Client: Which surface of the target does the binder cover?

Consultant: The target is a NUDIX hydrolase from Bacillota, and the binder, a small helical protein, covers a patch of strands, loops and short helices that mixes charged and aromatic side chains. The structures and outcomes here are all model predictions, untested by experiment.

Client: The target sequence is: MYFNEVLGIKEVGKEEKVFYRVAIRAVILNDDKILMVKSNTGDYKFPGGGVENGETPEETLRREVTEETGYILDEVKDEMGIIIERDRRKKKGYSLFEMTSHYYFCDVTNEKVEQNLDKYEEELGFLPVWISLDDAIKENERVIEEEKTNINPWVNRETFVLSKIKEYIYKDK

The starting binder is: KRKPTADELEELIEAFLEGAEPEVADKMEEILEDNDVLEGITYDDLYDLMEEVAGSKKSPAFQAFLMAVLRIAN

This is the structural model for those sequences.
Amino acid sequence: MYFNEVLGIKEVGKEEKVFYRVAIRAVILNDDKILMVKSNTGDYKFPGGGVENGETPEETLRREVTEETGYILDEVKDEMGIIIERDRRKKKGYSLFEMTSHYYFCDVTNEKVEQNLDKYEEELGFLPVWISLDDAIKENERVIEEEKTNINPWVNRETFVLSKIKEYIYKDK
Amino acid sequence: KRKPTADELEELIEAFLEGAEPEVADKMEEILEDNDVLEGITYDDLYDLMEEVAGSKKSPAFQAFLMAVLRIAN
């Protein structure tokens, strides 16, 4: 496991009620490119999403990778790392929202089918792209700098993870 | 298609209401009084309902709802 990090609120008080979400995300490398999902604001997201009731991590990955990218999952490999995100909720009994994202190394087949996007994903123009780590990081950093307050909620998290993958690749070279 | 859990649905409705002007909030509250409207609703149908109630995708209520969807569903 190459990272286990908390973004946002670091401490959870004993009396805080937390709304928990779990997501599973795919790290799909082929040569010097990584499979990402590009939004219409120019940022890159890892294929993946929230665990639906009763799903295993592999089931979540198969569903989300195919729906968002059209690629067919071949193999789920080792878990690379975990990102925990916490932010403050202001209403309705829960004081915190916590998303736990699990990142797995994966492979896909050469087969490609059509995407099957939800309406909110279509609105964001989700587009599968093979891109270098350096270019994906550069574009996400540009979006963070230019948009500041209107960025998609995943951009900071995904940029951190892309940087960790880059460190991993170069660490033993 | 995909359906929000009860906790997710509550979160999404609250986000919508926090962004809503009084007239839009009143309209949503009337819909909430009819529990059958939301029974078994999918994310896609909820998206359409929220757009209709808000009157526009540019509405603060709809934008708050959309941001909550993106946070929850990725």

Take the binder mutations p.Glu11Ile + p.Tyr47Phe. Glu11 forms a salt bridge with target Arg89, while Tyr47 lies against target Lys119 and Tyr120 and hydrogen-bonds to Glu123. Do they weaken the interaction?

Consultant: No, it is predicted to tighten, and this variant becomes the current lead. Ile11 rests on target Phe19 and Arg89, and Phe47 keeps all three neighbours without the hydrogen bond. Added nonpolar contact may outweigh the lost polar bonds.

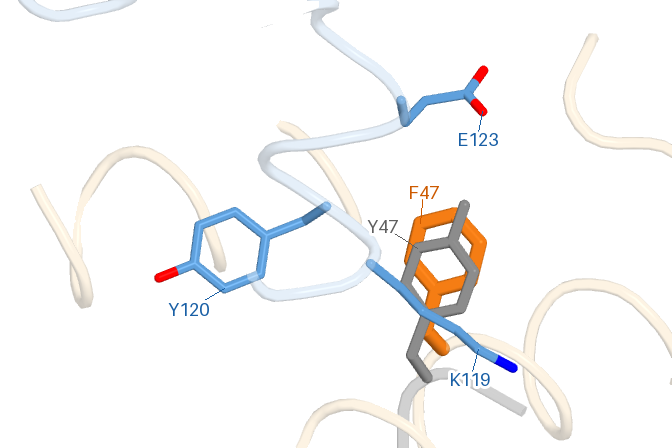
Binder p.Tyr47Phe beside target Lys119, Tyr120 and Glu123, with the old side chain gray, the new one orange and target residues blue. The close-ups each come from a single predicted structure, whose polar contacts are dashed; some don't hold up in repeat predictions, and the text doesn't count them.

Client: How would you categorise p.Glu10Ile + p.Asp48Glu? Glu10 has no lasting target contact, and Asp48 pairs with target Lys119.

Consultant: Affinity-neutral in the model, so the lead stands. Ile10 also makes no lasting contact, and Glu48 preserves the salt bridge, which apparently tolerates either acid.

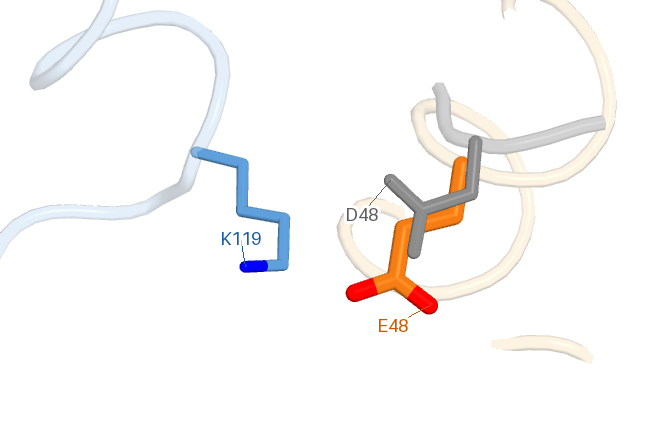
Binder p.Asp48Glu beside target Lys119.

Client: Is binding better with p.Leu12Ile + p.Glu33Ser + p.Leu66Met + p.Asn74Tyr? Leu12 and Glu33 lack steady contacts, Leu66 touches target Tyr120, and Asn74 meets target Arg25, Lys45 and Trp154.

Consultant: Yes, predicted binding is better, and all four enter the current lead. Tyr74 additionally reaches target Gly49, Tyr120, Glu121 and Phe126, hydrogen-bonding to Glu121 and, through its backbone, Arg157. Met66 adds target Glu123. Filling that partly aromatic pocket is a plausible reason, though no mutation is isolated.

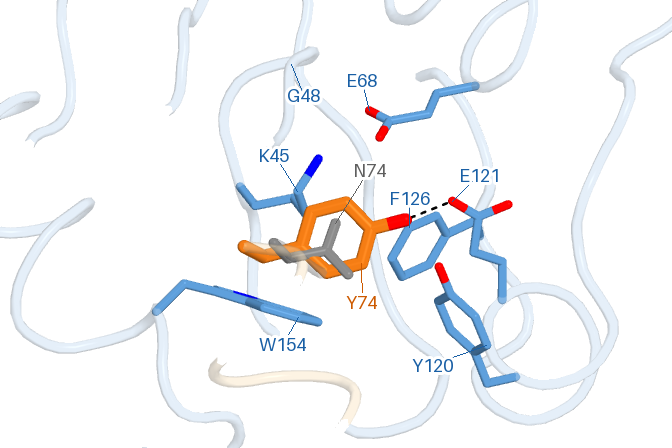
Binder p.Asn74Tyr among target Lys45, Tyr120, Glu121, Phe126 and Trp154.

Client: Asp7 touches target Phe19 and Tyr94, hydrogen-bonding to the latter. How does p.Asp7Glu affect the bound state?

Consultant: The modelled bound state is essentially unaltered, and Asp7 stays. Glu7 touches both rings without the hydrogen bond, suggesting that bond matters little.

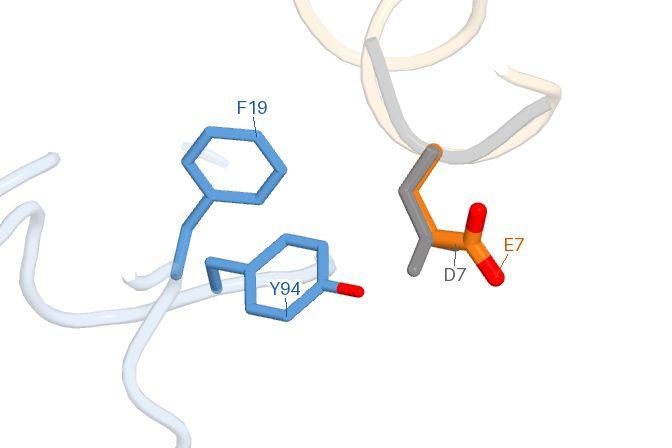
Binder p.Asp7Glu beside target Phe19 and Tyr94.

Client: Does p.Phe47Tyr + p.Arg71Asn weaken the interaction? Phe47 sits against target Lys119, Tyr120 and Glu123; Arg71 pairs with target Asp87 and touches Phe97.

Consultant: No, the predicted interaction is essentially unaffected, and neither is kept. Tyr47 regains the hydrogen bond to Glu123, while Asn71 gives up the salt bridge and touches target Pro153. Either both changes are minor or they offset each other.

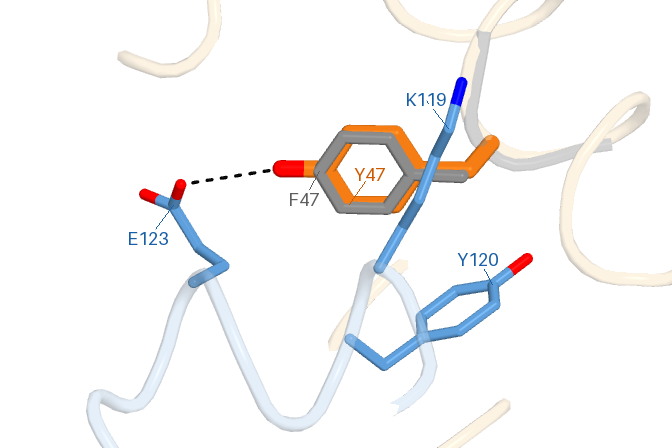
Binder p.Phe47Tyr beside target Lys119, Tyr120 and Glu123.

Client: Categorise p.Lys1Glu + p.Tyr74Met. Lys1 bonds to target Asn116, Leu117 and Asp118, and Tyr74 occupies the pocket by target Trp154.

Consultant: Affinity-neutral, by prediction, leaving the lead unchanged. Glu1 loses those contacts, so they seem dispensable. Met74 still touches target Lys45, Glu121, Phe126 and Trp154, so a long nonpolar side chain can probably stand in for the ring.

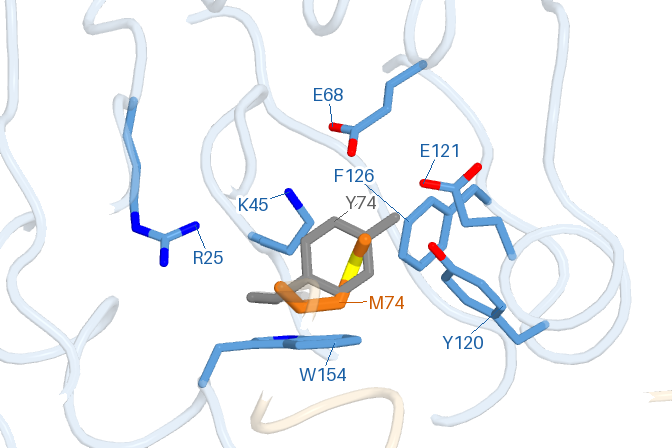
Binder p.Tyr74Met among target Lys45, Glu121, Phe126 and Trp154.

Client: Is binding better with p.Asp44Pro + p.Phe47Gln + p.Asp48Asn + p.Leu70Phe? Asp44, Phe47 and Asp48 all contact target Lys119, and Leu70 nestles among target Leu124, Pro153 and Trp154.

Consultant: No, it is predicted to be far worse, and the variant is dropped. Pro44 loses a hydrogen bond to the Lys119 backbone, Asn48 reduces a salt bridge to a hydrogen bond, Gln47 removes the ring, and Phe70 trades target Trp154 for Tyr120. Any of these could contribute.

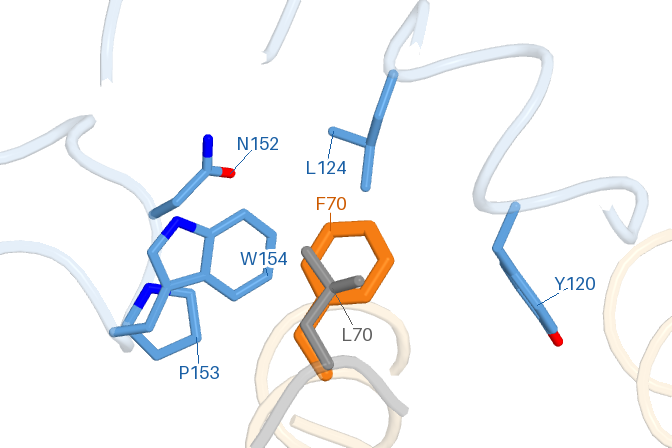
Binder p.Leu70Phe among target Tyr120, Leu124, Pro153 and Trp154.

Client: What does p.Arg2Trp + p.Lys57His do to the bound state? Arg2 pairs with target Glu52 and Asp118 and hydrogen-bonds to Tyr120; Lys57 pairs with target Glu123.

Consultant: The model destabilises it, so the lead holds. Trp2 merely rests on Glu52, and His57 keeps a hydrogen bond to Glu123 but no salt bridge. These acidic residues probably prefer positively charged partners.

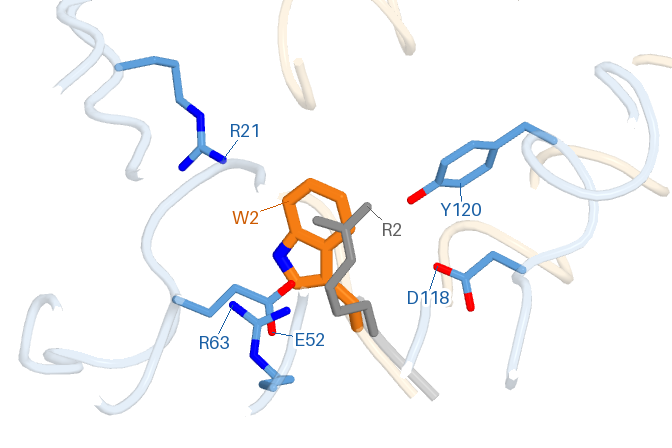
Binder p.Arg2Trp near target Glu52, Asp118 and Tyr120.

Client: Does p.Asp7Ser + p.Glu18Lys + p.Arg71Lys + p.Tyr74Ile weaken the interaction? On the target, Asp7 touches Phe19 and Tyr94, Glu18 pairs with Lys90, Arg71 pairs with Asp87, and Tyr74 fills its pocket.

Consultant: Yes, weakening is predicted, and none is retained. Ser7 and Lys71 keep their predecessors' main polar bonds, but Lys18 loses its salt bridge and Ile74 no longer reaches target Glu121. A positive charge by a basic loop and a shorter pocket residue are both suspects.

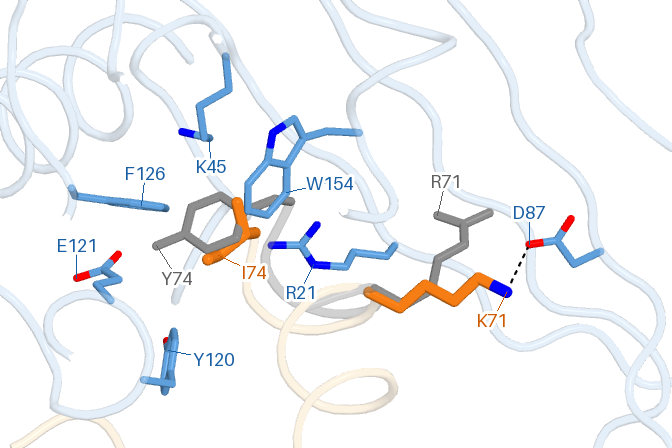
Binder p.Tyr74Ile + p.Arg71Lys with target Lys45, Asp87, Glu121, Phe126 and Trp154.

Client: How would you class p.Phe47Trp + p.Met67Gln? Phe47 lies against target Lys119, Tyr120 and Glu123, and Met67 against target Pro153.

Consultant: Affinity-reducing in the model, so both are set aside. Trp47 keeps the same neighbours, but binder Tyr43 and Met66 lose touch with target Tyr120, and Gln67 only grazes target Ile151 and Pro153. The larger ring may crowd the site, or glutamine may suit that nonpolar patch poorly.

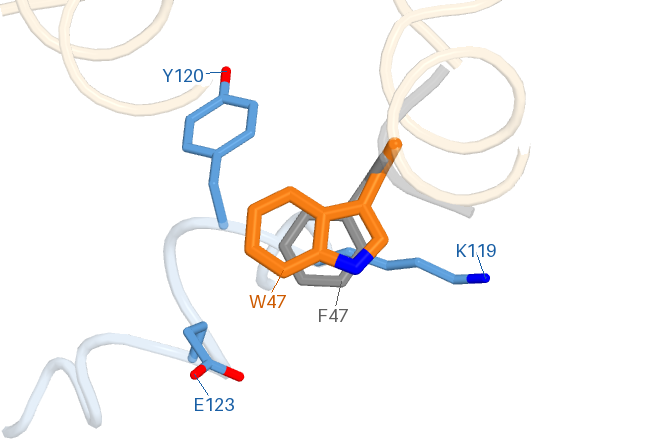
Binder p.Phe47Trp beside target Lys119, Tyr120 and Glu123.

Client: Is binding better with p.Glu8Asp + p.Glu14Tyr + p.Tyr43Met + p.Ile72Arg? On the target, Glu8 meets Phe19 and Arg21, Glu14 pairs with Arg89, Tyr43 touches Tyr120, and Ile72 touches Arg21 and Phe97.

Consultant: No, predicted binding is worse, and the lead stays. Met43 still touches Tyr120, but Asp8 loses Phe19, Tyr14 loses the salt bridge, and Arg72 sits close to both target arginines. Charge repulsion is a likely contributor.

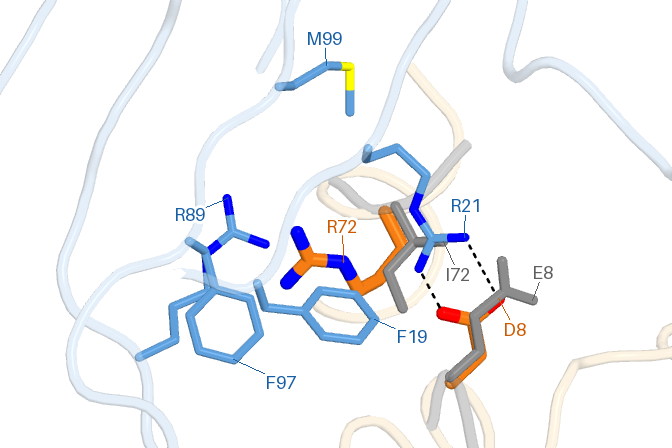
Binder p.Ile72Arg + p.Glu8Asp near target Phe19, Arg21, Arg89 and Phe97.

Client: How does the bound state respond to p.Asp7Glu + p.Ala73Gln? Asp7 contacts target Phe19 and Tyr94, and Ala73 makes a backbone hydrogen bond with target Gly50.

Consultant: It is computed to be about as stable, so neither is adopted. Gln73 keeps that bond and adds target Arg21 and Tyr120, while binder Ile72 loses its packing against Arg21. Gains and losses may cancel.

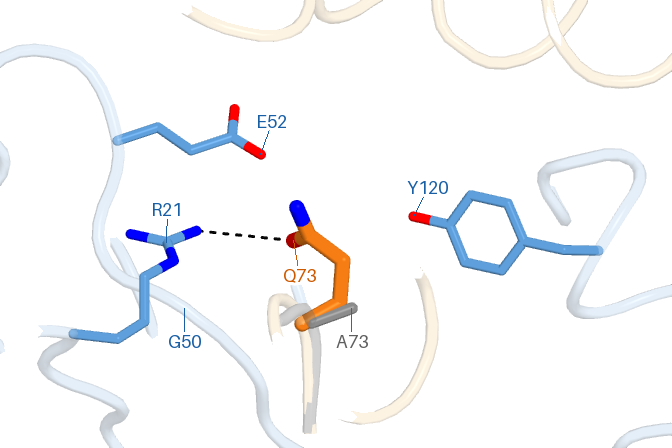
Binder p.Ala73Gln among target Arg21, Gly50 and Tyr120.

Client: Does p.Phe47Tyr + p.Asp48Glu + p.Lys57Arg + p.Tyr74Asn weaken the interaction? The first three old residues contact target Lys119 or Glu123, and Tyr74 reaches target Glu121 and Phe126.

Consultant: Yes, the modelled interaction weakens, and the lead is unchanged. Tyr47, Glu48 and Arg57 preserve their contacts, whereas Asn74 retains only target Arg25, Lys45 and Trp154. The underfilled pocket is the likeliest cause.

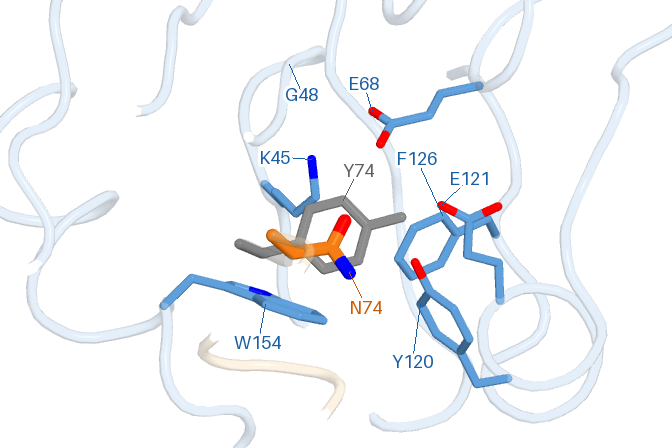
Binder p.Tyr74Asn among target Lys45, Tyr120, Glu121, Phe126 and Trp154.

Client: Categorise p.Lys1Ala + p.Arg2Tyr + p.Glu14Gln + p.Tyr74Glu. Lys1 and Arg2 pair with target Asp118, Arg2 also with Glu52, and Glu14 with target Arg89; Tyr74 sits in its pocket.

Consultant: The prediction is affinity-reducing, so none carries forward. The first three positions lose their salt bridges. Glu74 forms new ones with target Arg25, Lys45 and Arg157 but loses Tyr120, Glu121 and Phe126. The new pairs apparently cannot repay the combined losses.

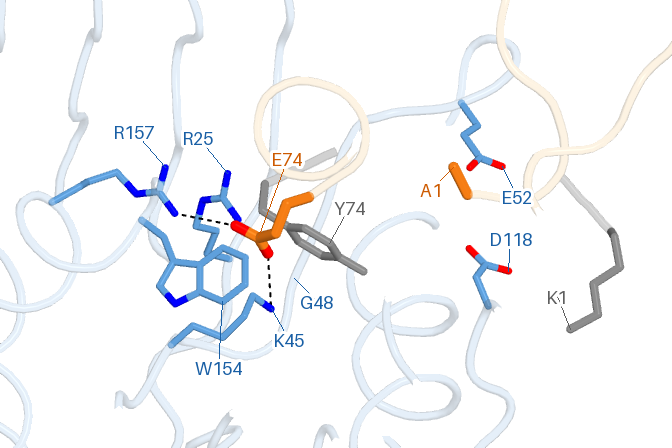
Binder p.Tyr74Glu + p.Lys1Ala with target Arg25, Lys45, Asp118 and Arg157.

Client: Asp44 touches target Lys119, hydrogen-bonds to its backbone and lies near the like-charged Asp118. Is binding better with p.Asp44Glu?

Consultant: Yes, the model favours it, and this becomes the current lead. Glu44 keeps those contacts and also rests against Asp118, while the backbones of binder Tyr43 and Phe47 gain hydrogen bonds to target Tyr120. The longer side chain may let this helix seat better, despite the nearby negative charge.

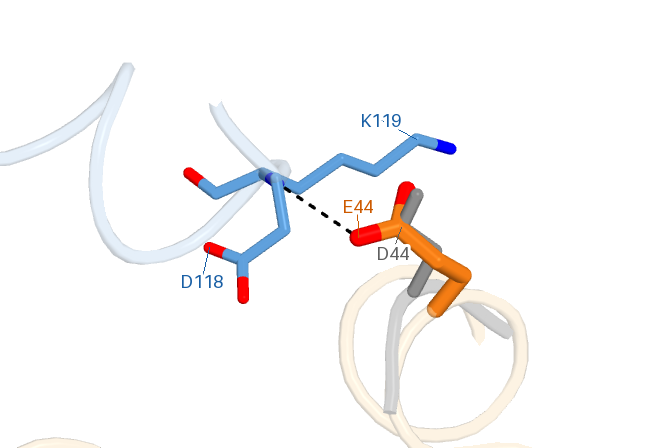
Binder p.Asp44Glu beside target Asp118 and Lys119.

Client: Phe47 now contacts target Lys119, Tyr120 and Glu123, with that backbone bond to Tyr120. What is the impact of p.Phe47Leu on the bound state?

Consultant: It is predicted to be greatly destabilised, so Phe47 stays. Leu47 touches only Tyr120, and binder Tyr43 loses its hold on that residue. Leucine is hydrophobic too, so the ring's breadth and flat shape probably matter.

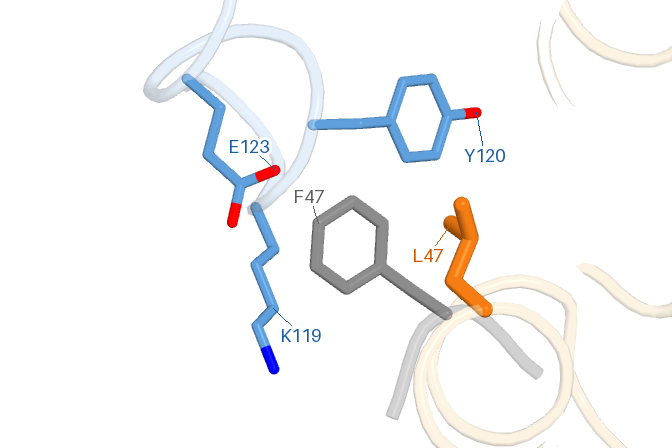
Binder p.Phe47Leu beside target Lys119, Tyr120 and Glu123.

Client: Which design is best overall?

Consultant: The one carrying p.Glu11Ile + p.Leu12Ile + p.Glu33Ser + p.Asp44Glu + p.Tyr47Phe + p.Leu66Met + p.Asn74Tyr. It is predicted to bind far better than the start, with a confidently modelled interface.

Its sequence is: KRKPTADELEIIIEAFLEGAEPEVADKMEEILSDNDVLEGITYEDLFDLMEEVAGSKKSPAFQAFMMAVLRIAY

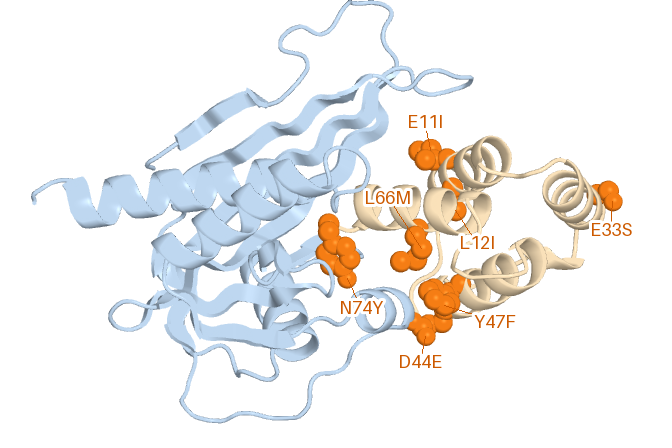
The final complex, with the target pale blue, the binder pale orange and the side chains that differ from the start as orange spheres.

Client: So what does this target want from a binder?

Consultant: The predictions favour surrounding target Tyr120 with binder residues 43, 47, 65, 66 and 69, with phenylalanine or perhaps tyrosine at 47 and glutamate beside it at 44. They favour tyrosine or methionine at 74, reaching target Glu121, Phe126 and Trp154. The best design also has nonpolar residues at 67 and 70 against target Pro153, and at 11 against Phe19. Around the rim it matches charges: binder Arg2 and Lys57 meet target Glu52 and Glu123, and binder acids at 8, 14 and 48 meet target Arg21, Arg89 and Lys119.

The clearest thing to avoid is leucine at 47. Less certainly, since they come with other mutations, the predictions disfavour glutamine or tryptophan at 47, shorter or charged residues at 74, an aromatic replacement for Arg2, and a positive charge at 72.